Side-chain swaps in a minibinder against an ArsR family regulator

The target, an ArsR family transcriptional regulator from Actinomycetes: MDESHLLAVVNARHLVDDLQTIRRGWESKITARRNSAVHRVADLLIKHPVINAQLVSDQLHIAIGNVYRYLDPLVEARIIVELTDQGRNRAWRSPEVLSALDAFTERAGRRALFA

The starting binder, 79 residues long: DLARRAAEQLRAALRAAREKLGEPAPITIHFVPLDERPAEIRRVVGRPPPDARELVVYAAPDPDDPRVVHIFIFGRLLQ

The site combined a largely nonpolar helical surface of the target, including Leu101, Phe104 and Thr105, with the stretch from Ile46 to Val50 and a loop near the amino terminus. The binder brought its first helix, three strands and several loops to this surface. All structures and outcomes here were computed, and none was measured in an experiment. Each mutant carried two swaps in the binder and was compared with the template, the best design up to that point.

1. Ala16 to Glu, in the first helix, was paired with Pro26 to Glu, in a loop. Neither original residue had a steady contact with the target. The mutant was predicted to destabilize the complex and could not be placed with confidence. Lost contacts offered no explanation, though the added negative charge or the removal of a loop-stiffening proline may have mattered.

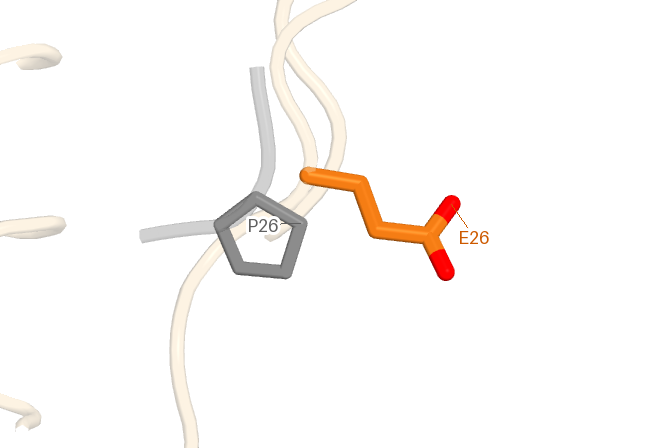
Pro26 to Glu, with the old side chain gray and the new one orange; target residues, blue in the close-ups, are too distant to appear here. Dashes in these pictures mark polar contacts in a single prediction; a bond that most other predictions lack is treated as absent in the text.

2. Arg4 to Lys changed a first-helix residue that lay against the target's Ala112, while Val44 to Phe changed a second-helix residue with no lasting target contact. A less stable complex was predicted, with no dependable binding geometry. Lysine keeps the charge but lacks arginine's flat guanidinium group, and phenylalanine needs more room than valine; either difference could have been responsible.

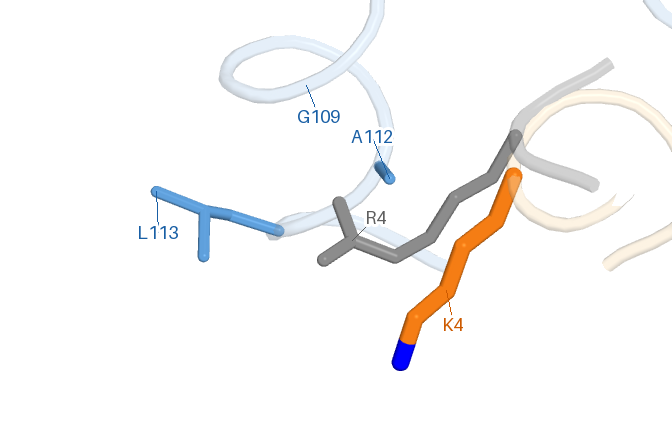
Arg4 to Lys, beside the target's Gly109, Ala112 and Leu113.

3. Leu2 to Phe was combined with Gly46 to Ala. Leu2, at the start of the first helix, rested on the target's Val9, whereas the loop residue Gly46 had no regular partner. Together the swaps were predicted to destabilize the complex, and the binder's position was uncertain. The ring may have fitted poorly, or the loop may have needed a backbone conformation that glycine adopts more easily.

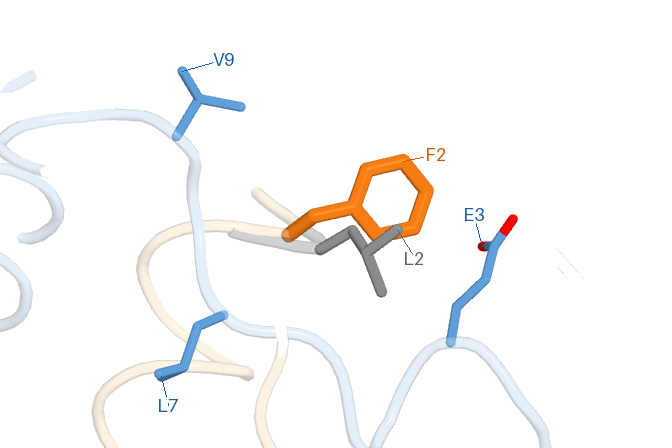
Leu2 to Phe, near the target's Glu3, Leu7 and Val9.

4. Leu10 to Tyr and Ala59 to Trp introduced two aromatic rings. From the first helix, Leu10 packed against the target's Phe104 and Thr105; Ala59, in the second strand, made no steady contact. The prediction was for destabilization, without a reliable pose. Two enlarged side chains plausibly crowded the surface around the target's Phe104.

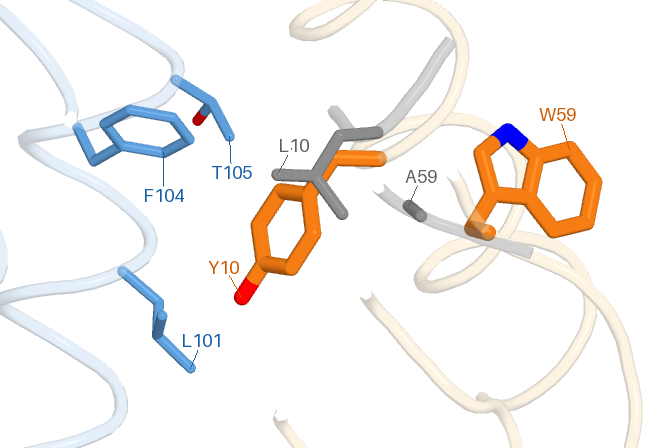
Leu10 to Tyr and Ala59 to Trp, with the target's Leu101, Phe104 and Thr105.

5. Arg11 to Gln altered a first-helix residue that just grazed the target's Thr105. Its companion, Val57 to Ala, shortened a second-strand residue that met the target's Ala12 and Phe104. This pair was predicted to destabilize the complex and gave no trustworthy placement. Trimming the valine probably left a gap in the nonpolar packing, although the lost charge could also have contributed.

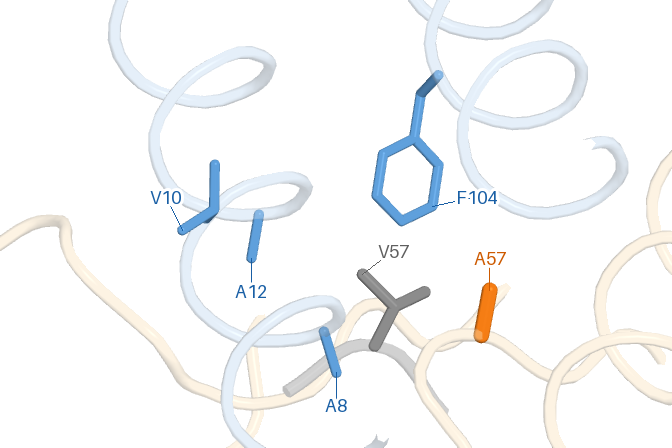
Val57 to Ala, among the target's Ala8, Val10, Ala12 and Phe104.

6. Arg18 to Tyr was made alongside Ala59 to Ile. Arg18, late in the first helix, formed a salt bridge with the target's Asp102, and Ala59 had no steady partner. The modelled complex was destabilized, its arrangement left in doubt. Tyrosine cannot replace a positive charge opposite a carboxylate, so the missing salt bridge was a reasonable suspect.

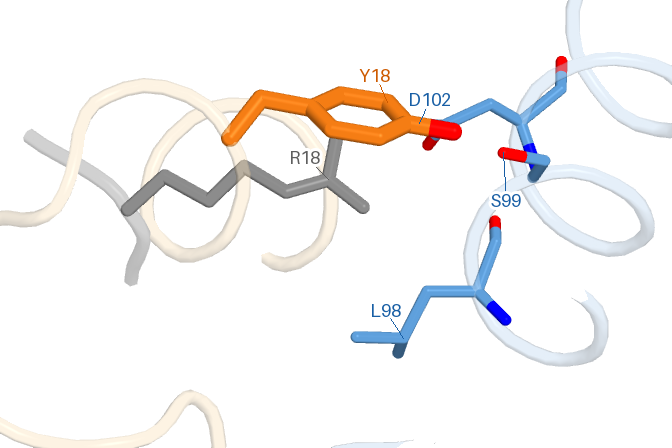
Arg18 to Tyr, overlaid on the template's pose, with the target's Leu98, Ser99 and Asp102.

7. Thr28 to Leu replaced a first-strand residue in contact with the target's His48, and Val57 to Gly removed the side chain facing the target's Ala12 and Phe104. Destabilization was predicted, and no convincing pose emerged. Both mutants that shortened Val57 had now lost ground, suggesting that its bulk and its preference for strands were useful, though neither tested it alone.

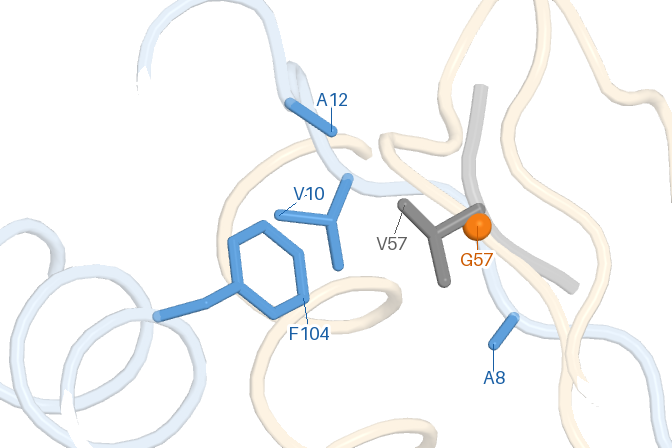
Val57 to Gly, overlaid on the template's pose, with the target's Ala8, Val10, Ala12 and Phe104.

8. Gln9 to Leu, in the first helix, was joined by Val45 to Leu, in the second. Gln9 brushed the target's Leu6, while Val45 had no persistent contact. The swaps were predicted to destabilize the complex, and the binder could not be located reliably. Such sparse original contacts did not account for the result.

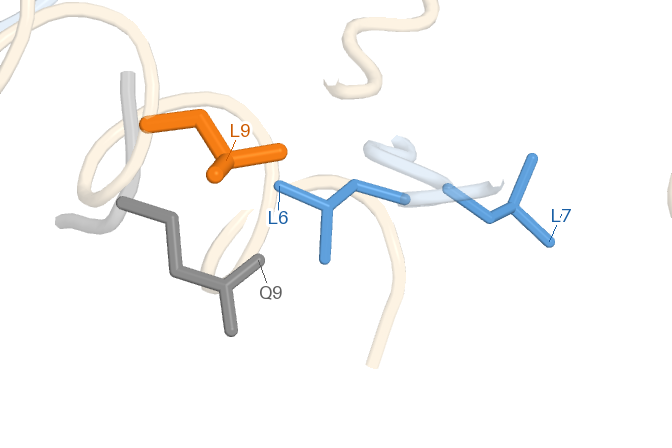
Gln9 to Leu, overlaid on the template's pose, near the target's Leu6 and Leu7.

9. Ile29 to Gln and Tyr58 to Asn changed the first and second strands. Ile29 packed against the target's Lys47, Pro49 and Leu101 and shared a backbone hydrogen bond with that lysine. Tyr58 lay on the target's Leu6 and Leu7 and hydrogen-bonded to the backbone of its His5. The complex was predicted to lose stability, and no pose was credible. Polar amides were probably poor substitutes on these two nonpolar patches.

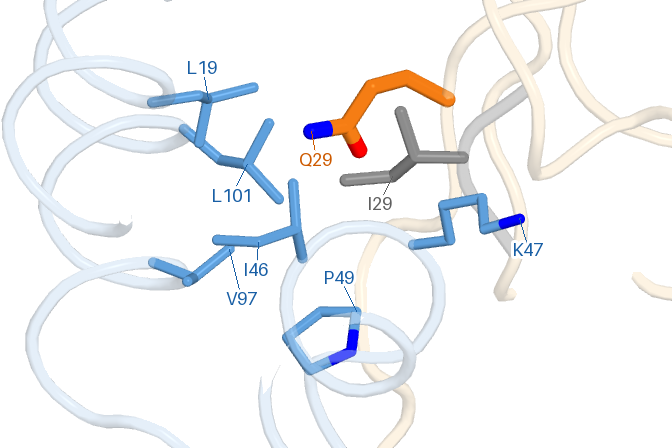
Ile29 to Gln, overlaid on the template's pose, with target residues including Lys47, Pro49 and Leu101.

10. Leu21 to Pro, in the loop after the first helix, was paired with Ala59 to Ile. Neither old side chain held a steady target contact. The mutant was predicted to stabilize the complex and became the template. Pro21 met the target's Thr84, and Ile59 reached its Phe104. Elsewhere, the binder's Ile73 gained contact with the target's Val16, Ile71 lost its packing on the target's Leu101, and Arg18 came near the target's like-charged Arg93. A stiffer loop and added nonpolar packing may have helped, but Ile59 had also been present in mutant 6 and so was no guarantee of a gain.

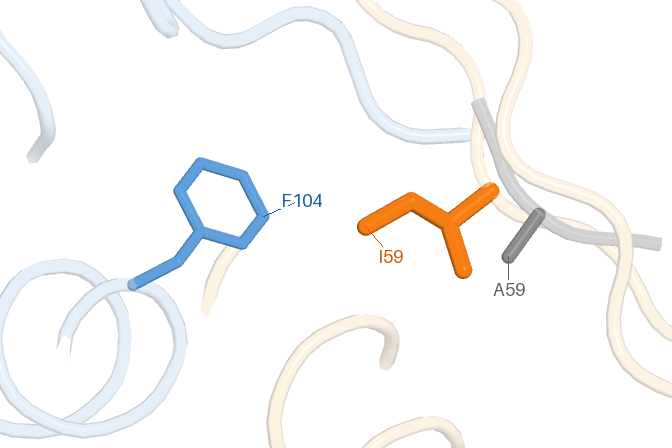
Ala59 to Ile, beside the target's Phe104.

11. Ile27 to Tyr and Phe31 to Met both fell in the first strand. Ile27 sat against the target's Pro49 and Leu101, and Phe31 against its Leu19, Ile46 and Lys47. A large destabilization was predicted, with no reliable pose. Shape probably mattered here as well as hydrophobicity, since a compact branched side chain had become a bulky ring, and a rigid ring a flexible chain.

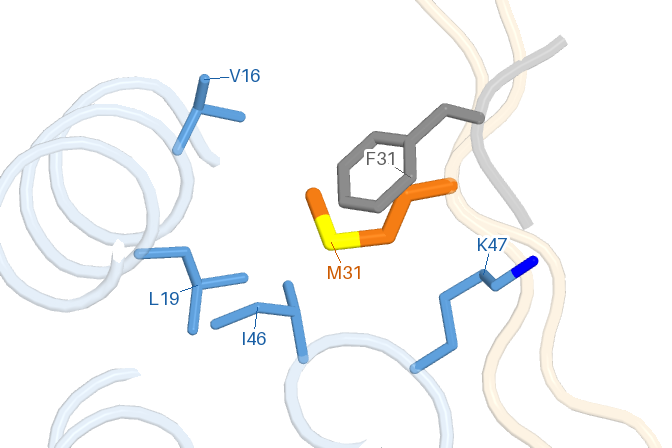
Phe31 to Met, with the target's Val16, Leu19, Ile46 and Lys47.

12. Gln9 to Leu was tried with Asp35 to Gly. In this template Gln9 only skimmed the target's His5, and the loop residue Asp35 had no steady partner. The combination was predicted to stabilize the complex, and both swaps were kept. Neither new residue made a lasting contact. However, the binder's Pro26 settled on the target's Val50 and Leu78 on the target's Leu19 and Gln20, while Pro21 left the target's Thr84. The benefit seemed indirect, perhaps a change in how the binder sat. Given mutant 8, any value of Leu9 apparently depended on its context.

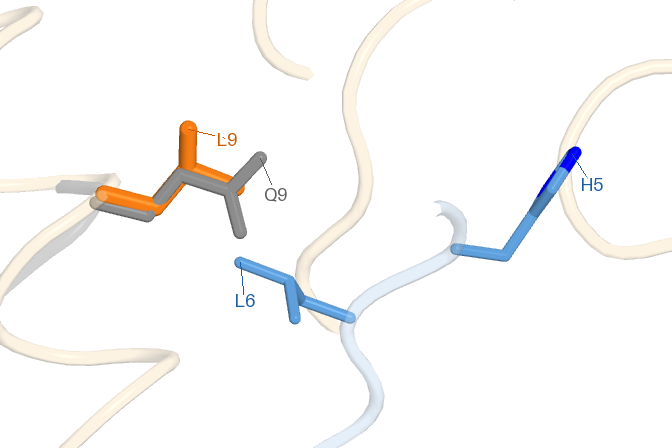
Gln9 to Leu, near the target's His5 and Leu6.

13. Val44 to Ile and Val45 to Leu each added one carbon to second-helix residues that lacked steady target contacts. Stabilization was predicted, and this mutant took over as the template. Ile44 lightly touched the target's His5, and the backbone of Leu45 formed a hydrogen bond to the same histidine. A leucine side chain cannot make such a bond, so the swaps may have worked by repositioning the helix. Leu45, like Leu9, had fared differently with another partner and template.

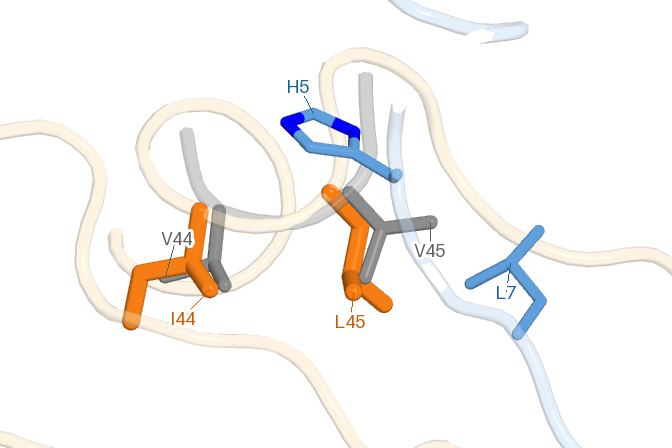
Val44 to Ile and Val45 to Leu, with the target's His5 and Leu7.

14. Ala16 to Glu was combined with Ile71 to Val. Ala16 had no regular partner, and Ile71, in the third strand, made marginal contact with the target's Leu101. The pair was predicted to destabilize the complex. Neither replacement touched the target steadily. The smaller valine may have loosened the packing, but the contacts explained little.

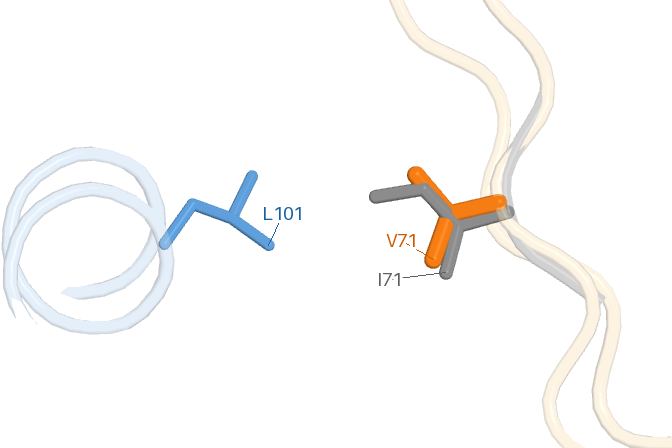
Ile71 to Val, near the target's Leu101.

15. Arg47 to Ala shortened a loop residue with no stable contact, and Ala60 to Gly changed a second-strand residue that grazed the target's Leu6. The computed effect was to destabilize the complex. Neither new residue engaged the target. The binder's Pro21 regained the target's Thr84, but Arg11 lost its packing on the target's Thr105, as did Tyr58 on the target's Leu7. Glycine may have made the strand more flexible and disturbed nearby Tyr58.

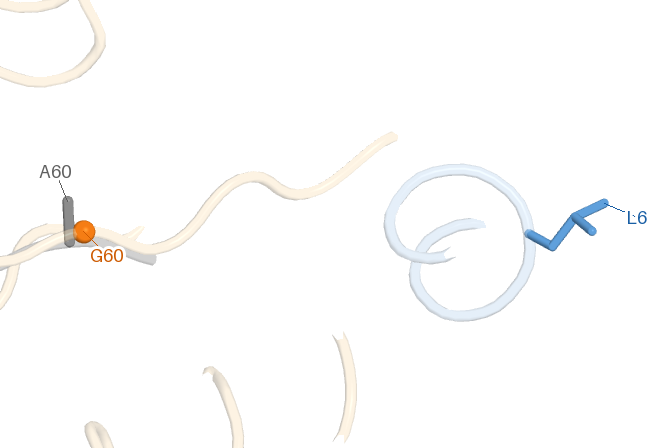
Ala60 to Gly, near the target's Leu6.

16. Ala16 to Glu was paired with Lys20 to Asn, just past the first helix. Neither original residue had a persistent target contact. The mutant was predicted to destabilize the complex severely. Glu16 found no partner, and Asn20 barely reached the target's Leu83. The binder's Thr28 gained a hydrogen bond to the target's His48, but Arg11 and Ala17 lost their packing on the target's Thr105 and Leu98, respectively. The first helix may have become less well seated.

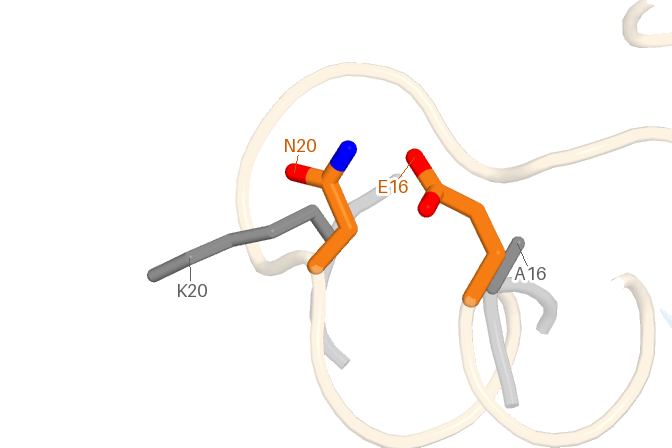
Lys20 to Asn and Ala16 to Glu, with no target residue close enough to be shown.

17. Lys20 to Asn was tested with Ile71 to Val. Lys20 had no steady partner, and Ile71 scarcely touched the target's Leu101. A large loss of stability was predicted. Asn20 again grazed the target's Leu83, and Val71 made no lasting contact. The binder's Ala7 and Leu45 gained packing on the target's Thr105 and His5, respectively, while Ala17 again lost the target's Leu98. Both Asn20 mutants suffered large losses, whereas their companion swaps together, in mutant 14, cost less. That pattern implicated position 20, perhaps through its charge or the shape of the helix end, although it was never changed alone.

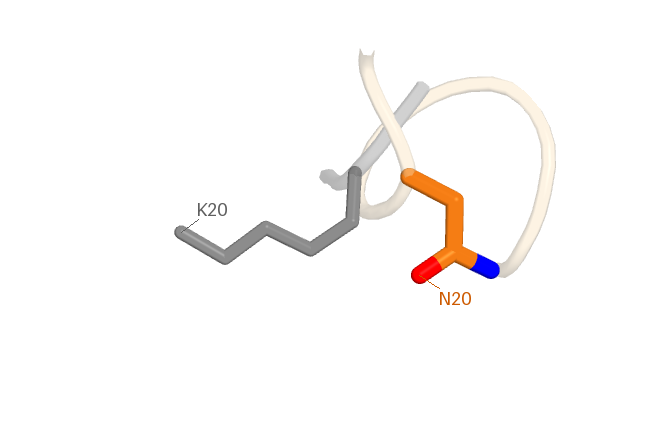
Lys20 to Asn, with no target residue near enough to appear.

The best design was mutant 13, which carried Gln9 to Leu, Leu21 to Pro, Asp35 to Gly, Val44 to Ile, Val45 to Leu and Ala59 to Ile. It was predicted to form a far more stable complex than the starting binder, with a confidently modelled interface.

Its sequence: DLARRAAELLRAALRAAREKPGEPAPITIHFVPLGERPAEIRRILGRPPPDARELVVYIAPDPDDPRVVHIFIFGRLLQ

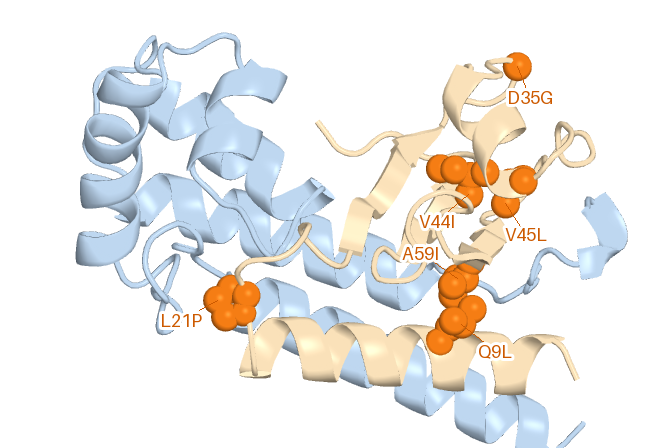
The final complex, with the target pale blue, the binder pale orange and the side chains that differ from the start shown as orange spheres.

The predictions favored a binder that covered this target's nonpolar surface with closely fitting side chains. In the final model, aliphatic Leu10 and Leu14 lay along the target helix from Leu98 to Thr105, while positive Arg11 and Arg18 paired with the target's Glu106 and Asp102. Branched Ile27 and Ile29 met the target's Leu101, with Ile29 also bonding backbone to backbone with its Lys47, and aromatic Phe31 covered its Leu19 and Ile46. Val57 packed against the target's Ala12 and Phe104, and Tyr58 against its Leu7. At the edges, Pro21 rested on the target's Leu83 and Ala91, and the Leu45 backbone bonded to its His5. Ile59 kept no steady contact in that model.

Because every swap had a companion, the cautions remained inferences. The predictions disfavored mutants that put large rings at binder positions 10, 27 or 59, shortened Val57, made Ile29 and Tyr58 small or polar amides, or removed the charge of Arg18. Glu16 and especially Asn20 were also disfavored, although both lay outside the main contacts. What the predictions rewarded was keeping the central packing and salt bridge intact while adjusting residues around them.